The target was the ferredoxin subunit of a nitrite reductase or ring-hydroxylating dioxygenase from Marinomonas. Its site lay mostly in loops, with nonpolar side chains set among polar and acidic ones.

Target sequence: MLQLTRDEVEKIQTLSNEQNLTLTLNGTHILALKFNGQYHIYENHCPHLNKRLANDSIHCFDETFTLIECQFHSAQFHPTSGACVSGPCLGQSLKRYQLTEQEGQFYLLAT

Starting design, a helical minibinder of 82 residues: MSEERIRNIRMMRRIKRLVYRVEKNVSPEEFIDWVRSMLRQFQKRNRELWEMFIEFLRELAKEKPEYAEDLNELIESFLRNQ

Predicted starting complex, target first:
Amino acid sequence: MLQLTRDEVEKIQTLSNEQNLTLTLNGTHILALKFNGQYHIYENHCPHLNKRLANDSIHCFDETFTLIECQFHSAQFHPTSGACVSGPCLGQSLKRYQLTEQEGQFYLLAT
Amino acid sequence: MSEERIRNIRMMRRIKRLVYRVEKNVSPEEFIDWVRSMLRQFQKRNRELWEMFIEFLRELAKEKPEYAEDLNELIESFLRNQ
């Protein structure tokens, strides 16, 4: 389980549509984004080449802002499930997390 | 034909291929949610693409009866609010 601070939770929960946020939690790189009014959380890692999907300079969205797109090989993923829909990662999915609260502390659990 | 129209026609060809790829690789609910987001993006950014996409969705609803109710409801929702 990856623990978050309240400030990090607030940053995720205050994302706007078409925005993403990157975090590093105990060495794990995290991508959070908002799509159709709901936030979604993934490992910030393209399955094909172990590359970041987003960083401080580069957002994770394709040109339509409706898909997640890896900049290195143009693999595209559905934002709600992380399922690859196009490119070299077909049949694979982004590693997904769910934000949870236990005993007043916040964690990401892999789903 | 104008440069913009040529660009939009080429863009719509890419979008149509993308629609079939997305539909094949996600659940029906995820597909409809994605189509809704495409409609929103076109509506605010490119009216010609929006109109072309609406017409494509009408044809898709005929081709894929399993999506017809959801696609027609999306189309009517966006037309009602334009």
């Amino acid at each position: 389980m990856l623990q978050l601070t309240r400030d990090e939770v607030e940053k995720i929960q205050t994302l706007s549509n078409e925005q993403n946020l990157t975090l590093t939690l105990n060495g794990t790189h995290i991508l959070a984004l908002k799509f159709n009014g709901q936030y979604h959380i993934y490992e910030n890692h393209c399955p094909h080449l172990n590359k970041r999907l987003a960083n401080d300079s580069i957002h994770c969205f394709d040109e339509t802002f409706t898909l997640i797109e890896c900049q290195f090989h143009s693999a595209q993923f559905h934002p709600t499930s992380g399922a690859c829909v196009s490119g070299p990662c077909l049949g694979q999915s982004l590693k997904r997390y769910q934000l949870t609260e236990q005993e007043g502390q916040f964690y990401l659990l892999a789903t | 034909m104008s440069e913009e129209r040529i660009r939009n026609i080429r863009m719509m060809r890419r979008i149509k291929r993308l629609v079939y790829r997305v539909e094949k690789n996600v659940s029906p609910e995820e597909f409809i949610d994605w189509v809704r987001s495409m409609l929103r993006q076109f509506q605010k950014r490119n009216r010609e693409l929006w109109e072309m996409f609406i017409e494509f969705l009408r044809e898709l609803a005929k081709e894929k009866p399993e999506y017809a109710e959801d696609l027609n409801e999306l189309i009517e929702s966006f037309l009602r609010n334009q």

The binder's first helix initially met target E63, L67, V85 and S86, while its second ran from target H78 past T66 and F35 to E18. All structures and outcomes described here were predicted by a model, and none was checked by experiment. Each step altered the incumbent, the best binder design up to that point, and was judged against it.

## Step 1: I15M and R21L

With I15M and R21L, both in helix 1, the design was about as likely to bind, by the model. Methionine rested against target T64, which isoleucine had only grazed, while leucine gave up the arginine's hydrogen bond to target S86. The gain may have offset the loss, and the starting design remained the incumbent.

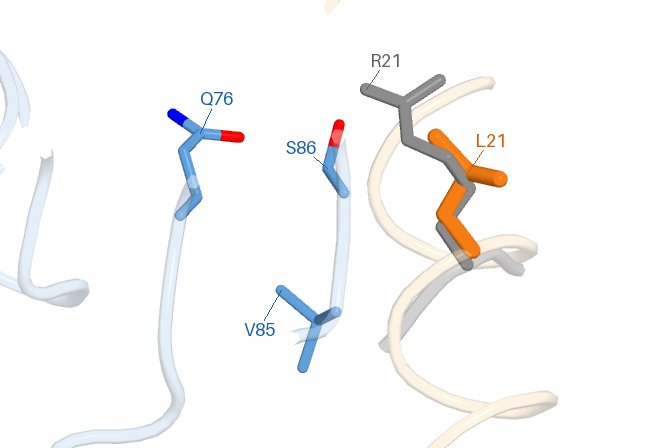
R21L beside target Q76, V85 and S86, with the old side chain gray, the new one orange and target residues blue. Throughout, dashed lines are the polar contacts of just the one model drawn; some don't hold up in repeat predictions, and the text doesn't count them.

## Step 2: M11R and Q41S

The substitutions M11R and Q41S were computed to be favorable, and both were carried forward. In helix 2, glutamine had hydrogen-bonded to target E18 and leaned on target T64. Serine bonded to the T64 backbone instead, and binder S37 gained contact with target T66, suggesting that a shorter side chain let the helix sit closer. Binder R11 in helix 1 only brushed target E63, but its charge may also have helped.

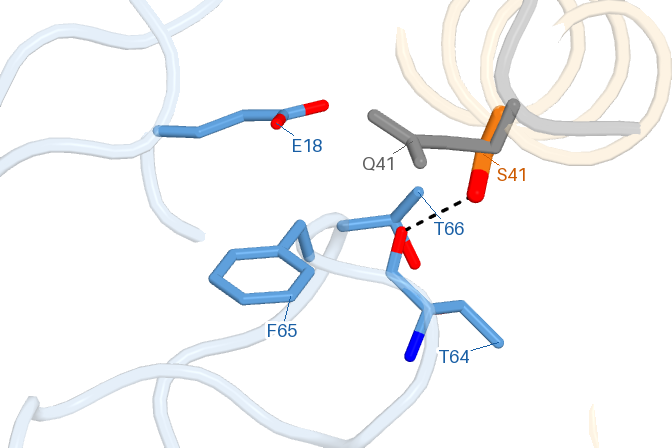
Q41S with target E18, T64, F65 and T66.

## Step 3: V26Y and W34T

V26Y with W34T left the design far less likely to bind, by the model. The loop valine had touched target H78, and the helix 2 tryptophan had covered target T66 and L67, hydrogen-bonding to the former. No reliable complex emerged, so crowding by tyrosine and lost coverage with threonine were only possible explanations.

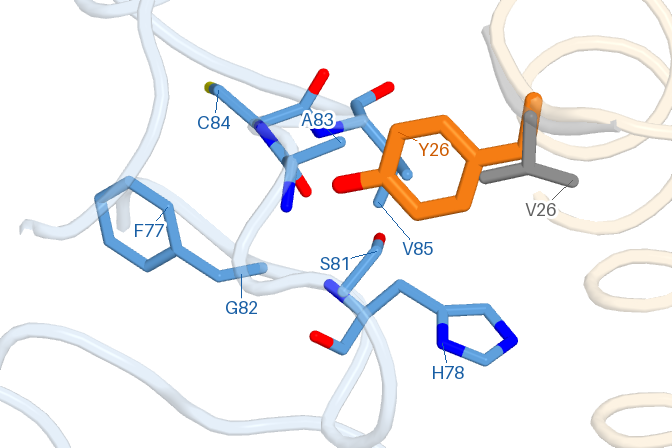
V26Y laid onto the earlier design's pose, near target H78, S81 and V85.

## Step 4: R40E and R45K

R40E and R45K, in helix 2, were computed to be strongly unfavorable. Binder R40 had hydrogen-bonded to target N36, while R45 had formed a salt bridge with target E18 and lain against target F65. The variant could not be placed with confidence. An added carboxylate may have suited this acidic site poorly, and lysine kept the charge of arginine without its flat guanidinium group.

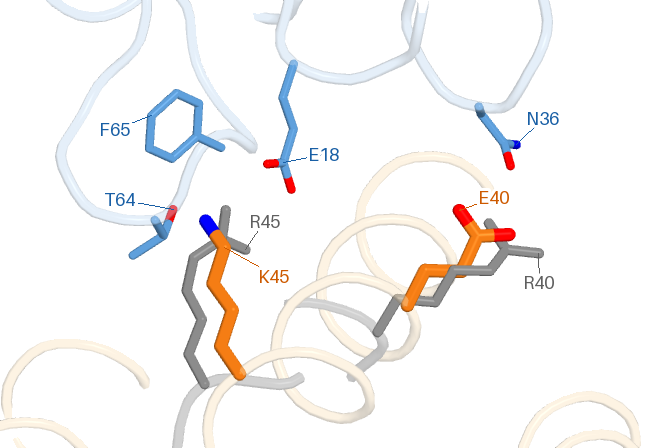
R45K and R40E with target E18, N36, T64 and F65.

## Step 5: E30I and W34I

After E30I and W34I, the design was far more likely to bind, by the model, and became the incumbent. Both sat in helix 2. Binder I30 stayed against target H78, without the backbone hydrogen bond formed there before. Binder I34 gave up the tryptophan's contacts with target T66 and nestled among target L67, H78 and V85. Compact nonpolar side chains apparently fitted this patch better, though neither could be credited alone.

Elsewhere, binder R14 gained a salt bridge with target E63, N25 shifted from target V85 to L90, and V26 from target H78 to V85. Binder M38 lost touch with target T64.

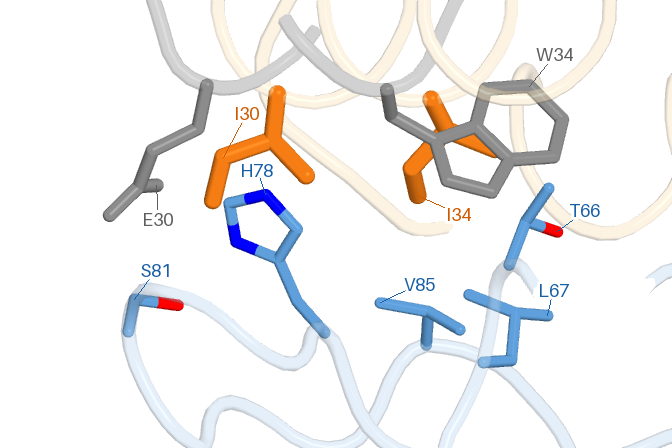
W34I and E30I with target T66, L67, H78, S81 and V85.

## Step 6: R21S and R80A

R21S together with R80A was computed to be unfavorable. Serine preserved the hydrogen bond from helix 1 to target S86, and binder position 80, in helix 4, had no lasting contact with the target before or after. The contacts did not explain the decline.

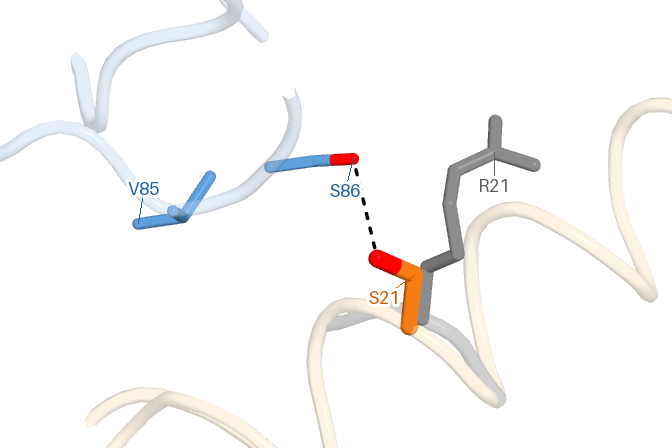
R21S with target V85 and S86.

## Step 7: R21S and E73R

Pairing R21S with E73R made the design less likely to bind, by the model. Serine again bonded to target S86, position 73 in helix 4 stayed off the interface, and binder R40 gained a hydrogen bond to target N36. Two declines sharing R21S cast suspicion on serine, perhaps because it supports a helix less well than arginine or the leucine of step 1.

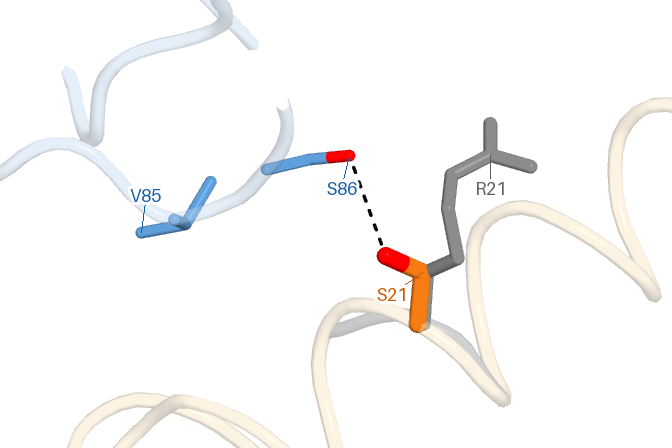
R21S near target V85 and S86.

## Step 8: R14N and I34Y

The combination of R14N and I34Y was computed to be highly unfavorable. No dependable bound arrangement was found. Asparagine lacked the charge behind the salt bridge from helix 1 to target E63, and tyrosine may have fitted poorly where isoleucine had sat among target L67, H78 and V85.

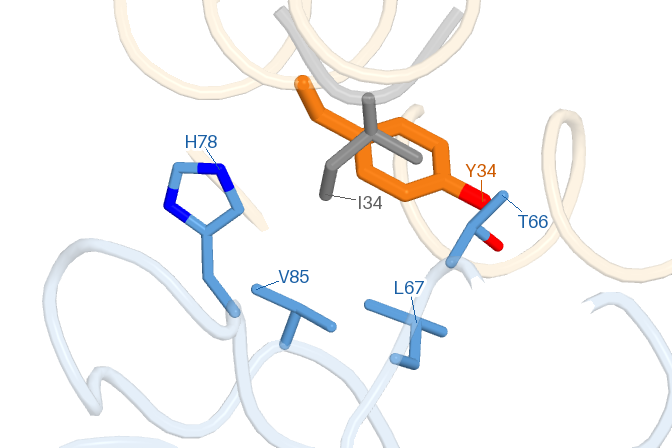
I34Y with target T66, L67, H78 and V85.

## Step 9: I30K and S37N

A design carrying I30K and S37N in helix 2 was less likely to bind, by the model. Lysine still lay against target H78, and asparagine kept the serine's contacts with target F35 and T66 while adding a hydrogen bond to target N36. The contacts offered no clear cause, though drawing polar groups out of water may have cost more than the new bond returned.

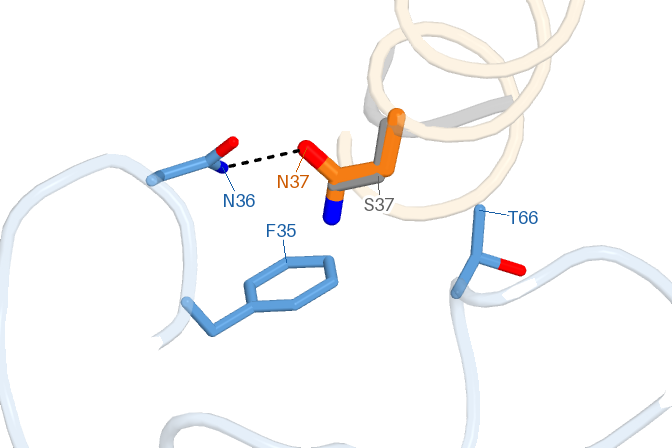
S37N with target F35, N36 and T66.

## Step 10: I30Y and M38T

I30Y and M38T were computed to be markedly unfavorable. The original helix 2 residues had rested on target H78 and T66, respectively, and the variant's placement was uncertain. Tyrosine may have been too bulky for the first contact, or the short, branched threonine unable to reach the second.

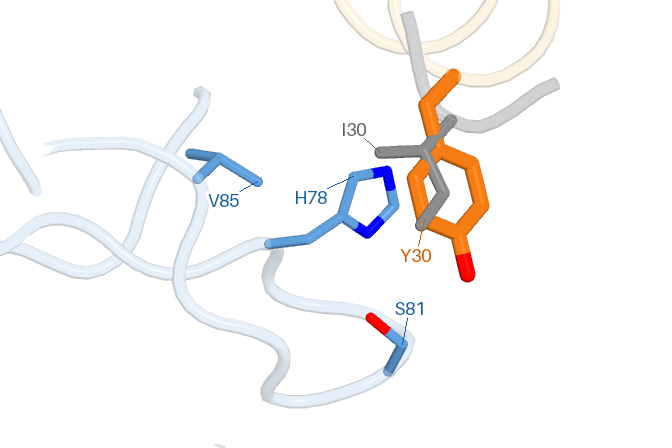
I30Y with target H78, S81 and V85.

## Step 11: R14I and I15Q

With R14I and I15Q in helix 1, the design was much less likely to bind, by the model. Isoleucine lost the salt bridge to target E63, and glutamine only skimmed target T64, against which binder I15 had packed. Binder S37 also parted from target T66. Binder R11 took over the pairing with target E63 and R40 bonded to target N36, but these gains apparently did not compensate.

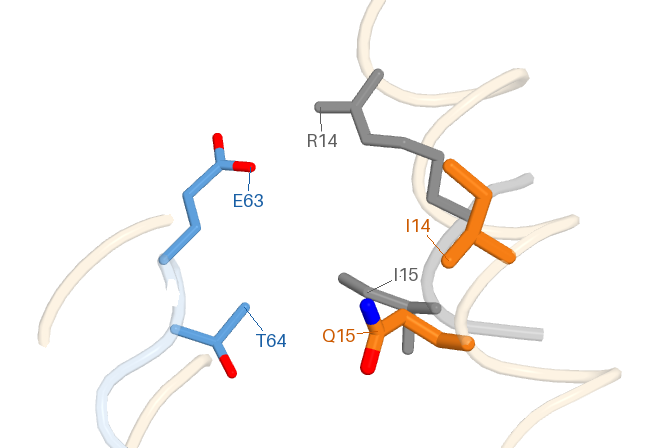
I15Q and R14I with target E63 and T64.

## Step 12: V26I and S37M

V26I plus S37M was computed to be roughly neutral, so the incumbent stood. In the loop, isoleucine kept the valine's contact with target V85. In helix 2, methionine extended beyond target F35 and T66 to H78 and P79. Binder M38 gained contact with target T64, but I30 lost target H78, suggesting that packing had been redistributed with little net gain.

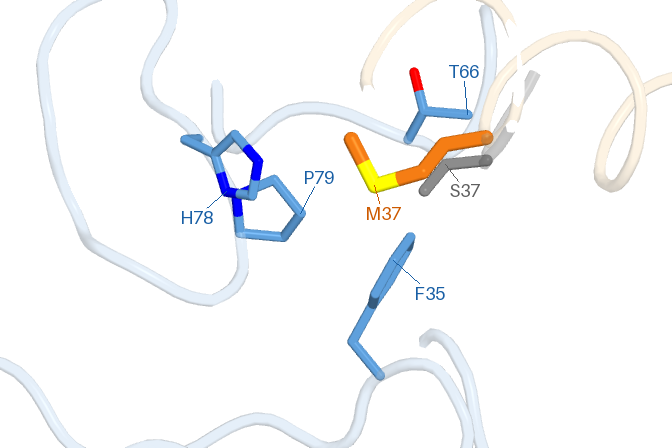
S37M with target F35, T66, H78 and P79.

## Step 13: R11N and S37V

R11N and S37V gave a design far less likely to bind, by the model. Binder R11 had scarcely reached target E63, while S37 had sat against target F35 and T66. Without a trustworthy complex, the cause stayed open. Lost positive charge may have mattered, as may valine's branching close to the helix backbone, since the larger but unbranched methionine had been accommodated.

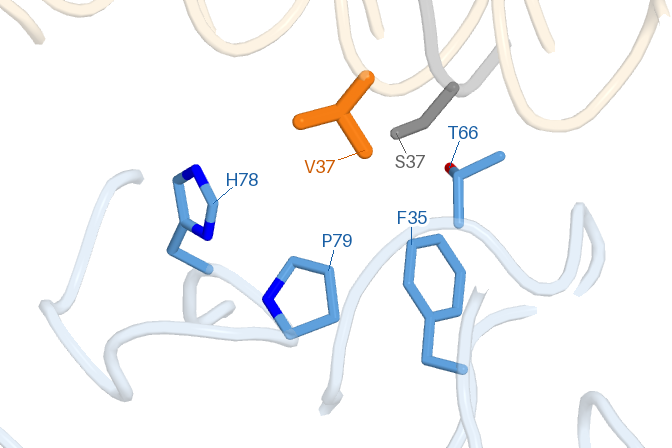
S37V with target F35, T66, H78 and P79.

## Step 14: L18D and I34V

L18D with I34V was computed to be strongly unfavorable. In helix 1, leucine had covered target L67, whereas aspartate brought a negative charge near target D62. The smaller valine in helix 2 retained target H78 but lost L67 and V85. Binder I30 and D33 both let go of target H78, and binder S37 traded target T66 for hydrogen bonds to N36 and H78. Charge repulsion and thinner nonpolar packing were the likely causes.

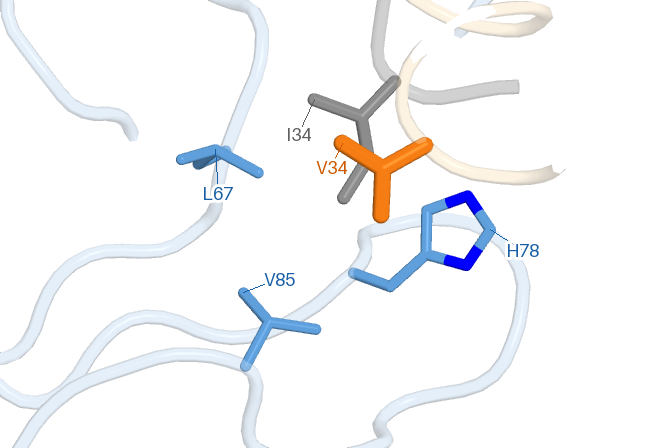
I34V with target L67, H78 and V85.

## Step 15: R14S and L18P

R14S and L18P made the design much less likely to bind, by the model, and left no well-defined complex. The substitutions removed the side chains that had paired with target E63 and covered target L67. Proline, which lacks a backbone amide hydrogen, may also have disrupted helix 1.

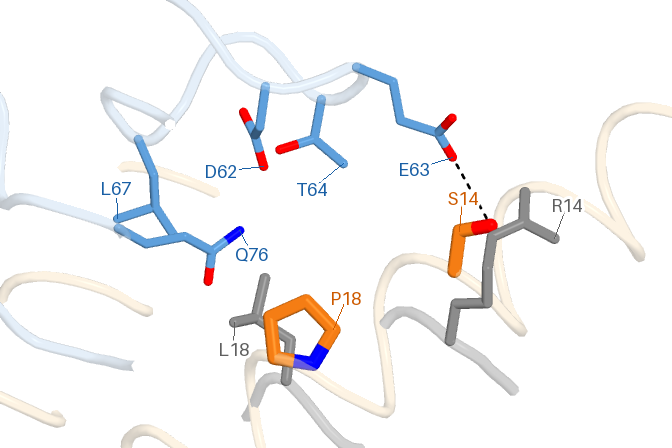
L18P and R14S with target D62, E63, T64, L67 and Q76.

## Step 16: R21M and R40P

The pair R21M and R40P was computed to be very unfavorable, with no reliable placement on the target. Methionine could not donate the arginine's hydrogen bond to target S86, though that loss had been tolerated in step 1. Binder R40 had only grazed target N36, so distortion of helix 2 by proline seemed the likelier cause.

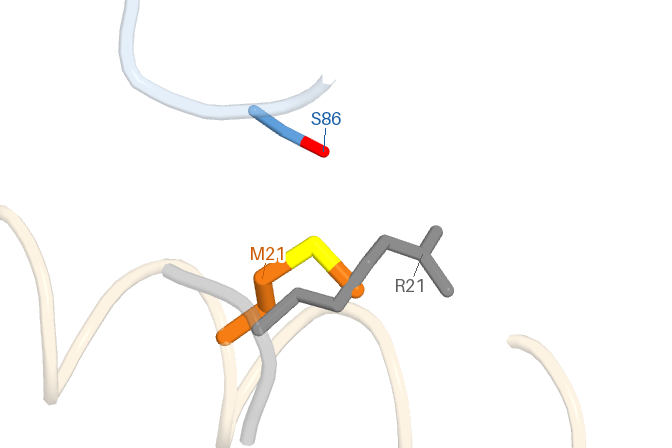
R21M with target S86.

## Step 17: L18A and R45M

Bearing L18A and R45M, the design was far less likely to bind, by the model. Its bound position was unresolved. Alanine was probably too short to cover target L67 from helix 1, and methionine in helix 2, although able in principle to lie against target F65, offered no charge for target E18.

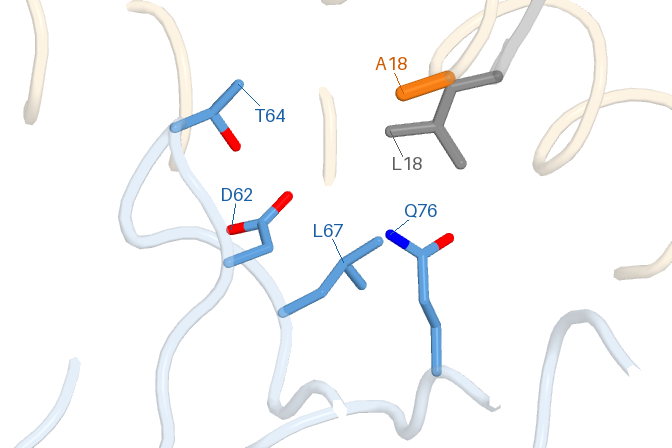
L18A with target D62, T64, L67 and Q76.

## Step 18: I30Y and R45I

I30Y combined with R45I was computed to be highly unfavorable, and no convincing complex formed. At one end of helix 2, a large ring replaced the isoleucine beside target H78. At the other, the charged partner of target E18 was removed. Changes at each position had accompanied earlier declines, so either could have been responsible.

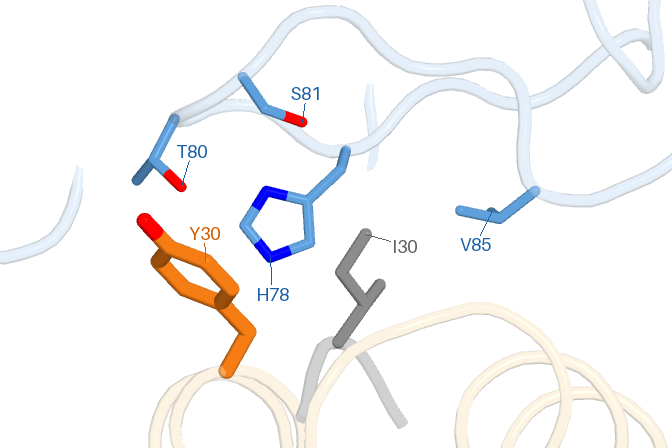
I30Y with target H78, T80, S81 and V85.

## Step 19: M38G and F42Y

M38G and F42Y left the design much less likely to bind, by the model. Binder M38 had rested on target T66 and F42 on target T64, and the variant found no secure position. Glycine removed a packing side chain and may have loosened helix 2, while tyrosine's hydroxyl may have lacked room or a partner.

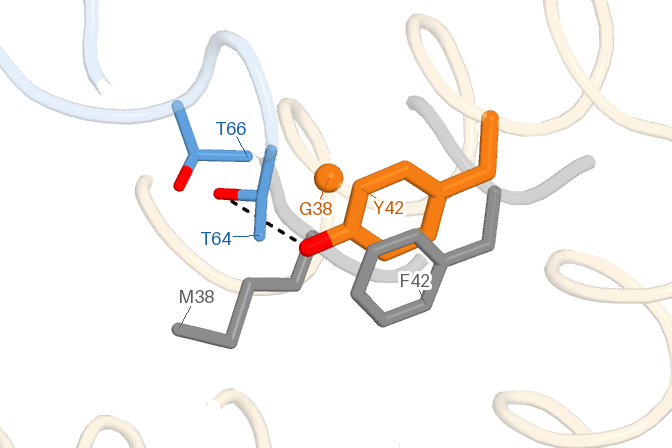
F42Y and M38G with target T64 and T66.

## The resulting design

The best design overall was the incumbent from step 5, carrying M11R, E30I, W34I and Q41S. It was far more likely to bind than the starting design, by the model, and its interface was predicted with confidence.

Final sequence: MSEERIRNIRRMRRIKRLVYRVEKNVSPEIFIDIVRSMLRSFQKRNRELWEMFIEFLRELAKEKPEYAEDLNELIESFLRNQ

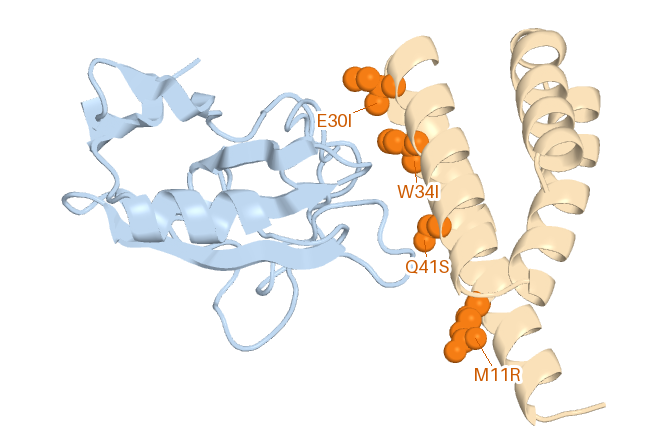
The whole final complex, with the target pale blue, the binder pale orange and side chains that differ from the start as orange spheres.

## What the predictions favored

The predictions favored a center of aliphatic side chains over target L67, H78 and V85. Binder I34 touched all three, supported by L18, V22, V26 and I30, while D33 hydrogen-bonded to the histidine. Alongside, binder I15, M38 and F42 covered target T64 and T66, and a small serine at position 41 reached the target backbone. Binder position 37, facing target F35, accommodated serine or methionine.

Around this center, the model preferred positive charge opposite the target's acids, with binder R14 at target E63 and binder K44 and R45 at target E18. Arginine at binder position 21, beside target S86, fared better than serine.

Because substitutions came in pairs, individual lessons remained inferences. On that footing, the predictions argued against acidic residues at binder positions 18 and 40, tyrosine at 26, 30, 34 or 42, shorter side chains in place of L18, I34 or M38, replacement of R14 or R45, and proline or glycine within the contacting helices.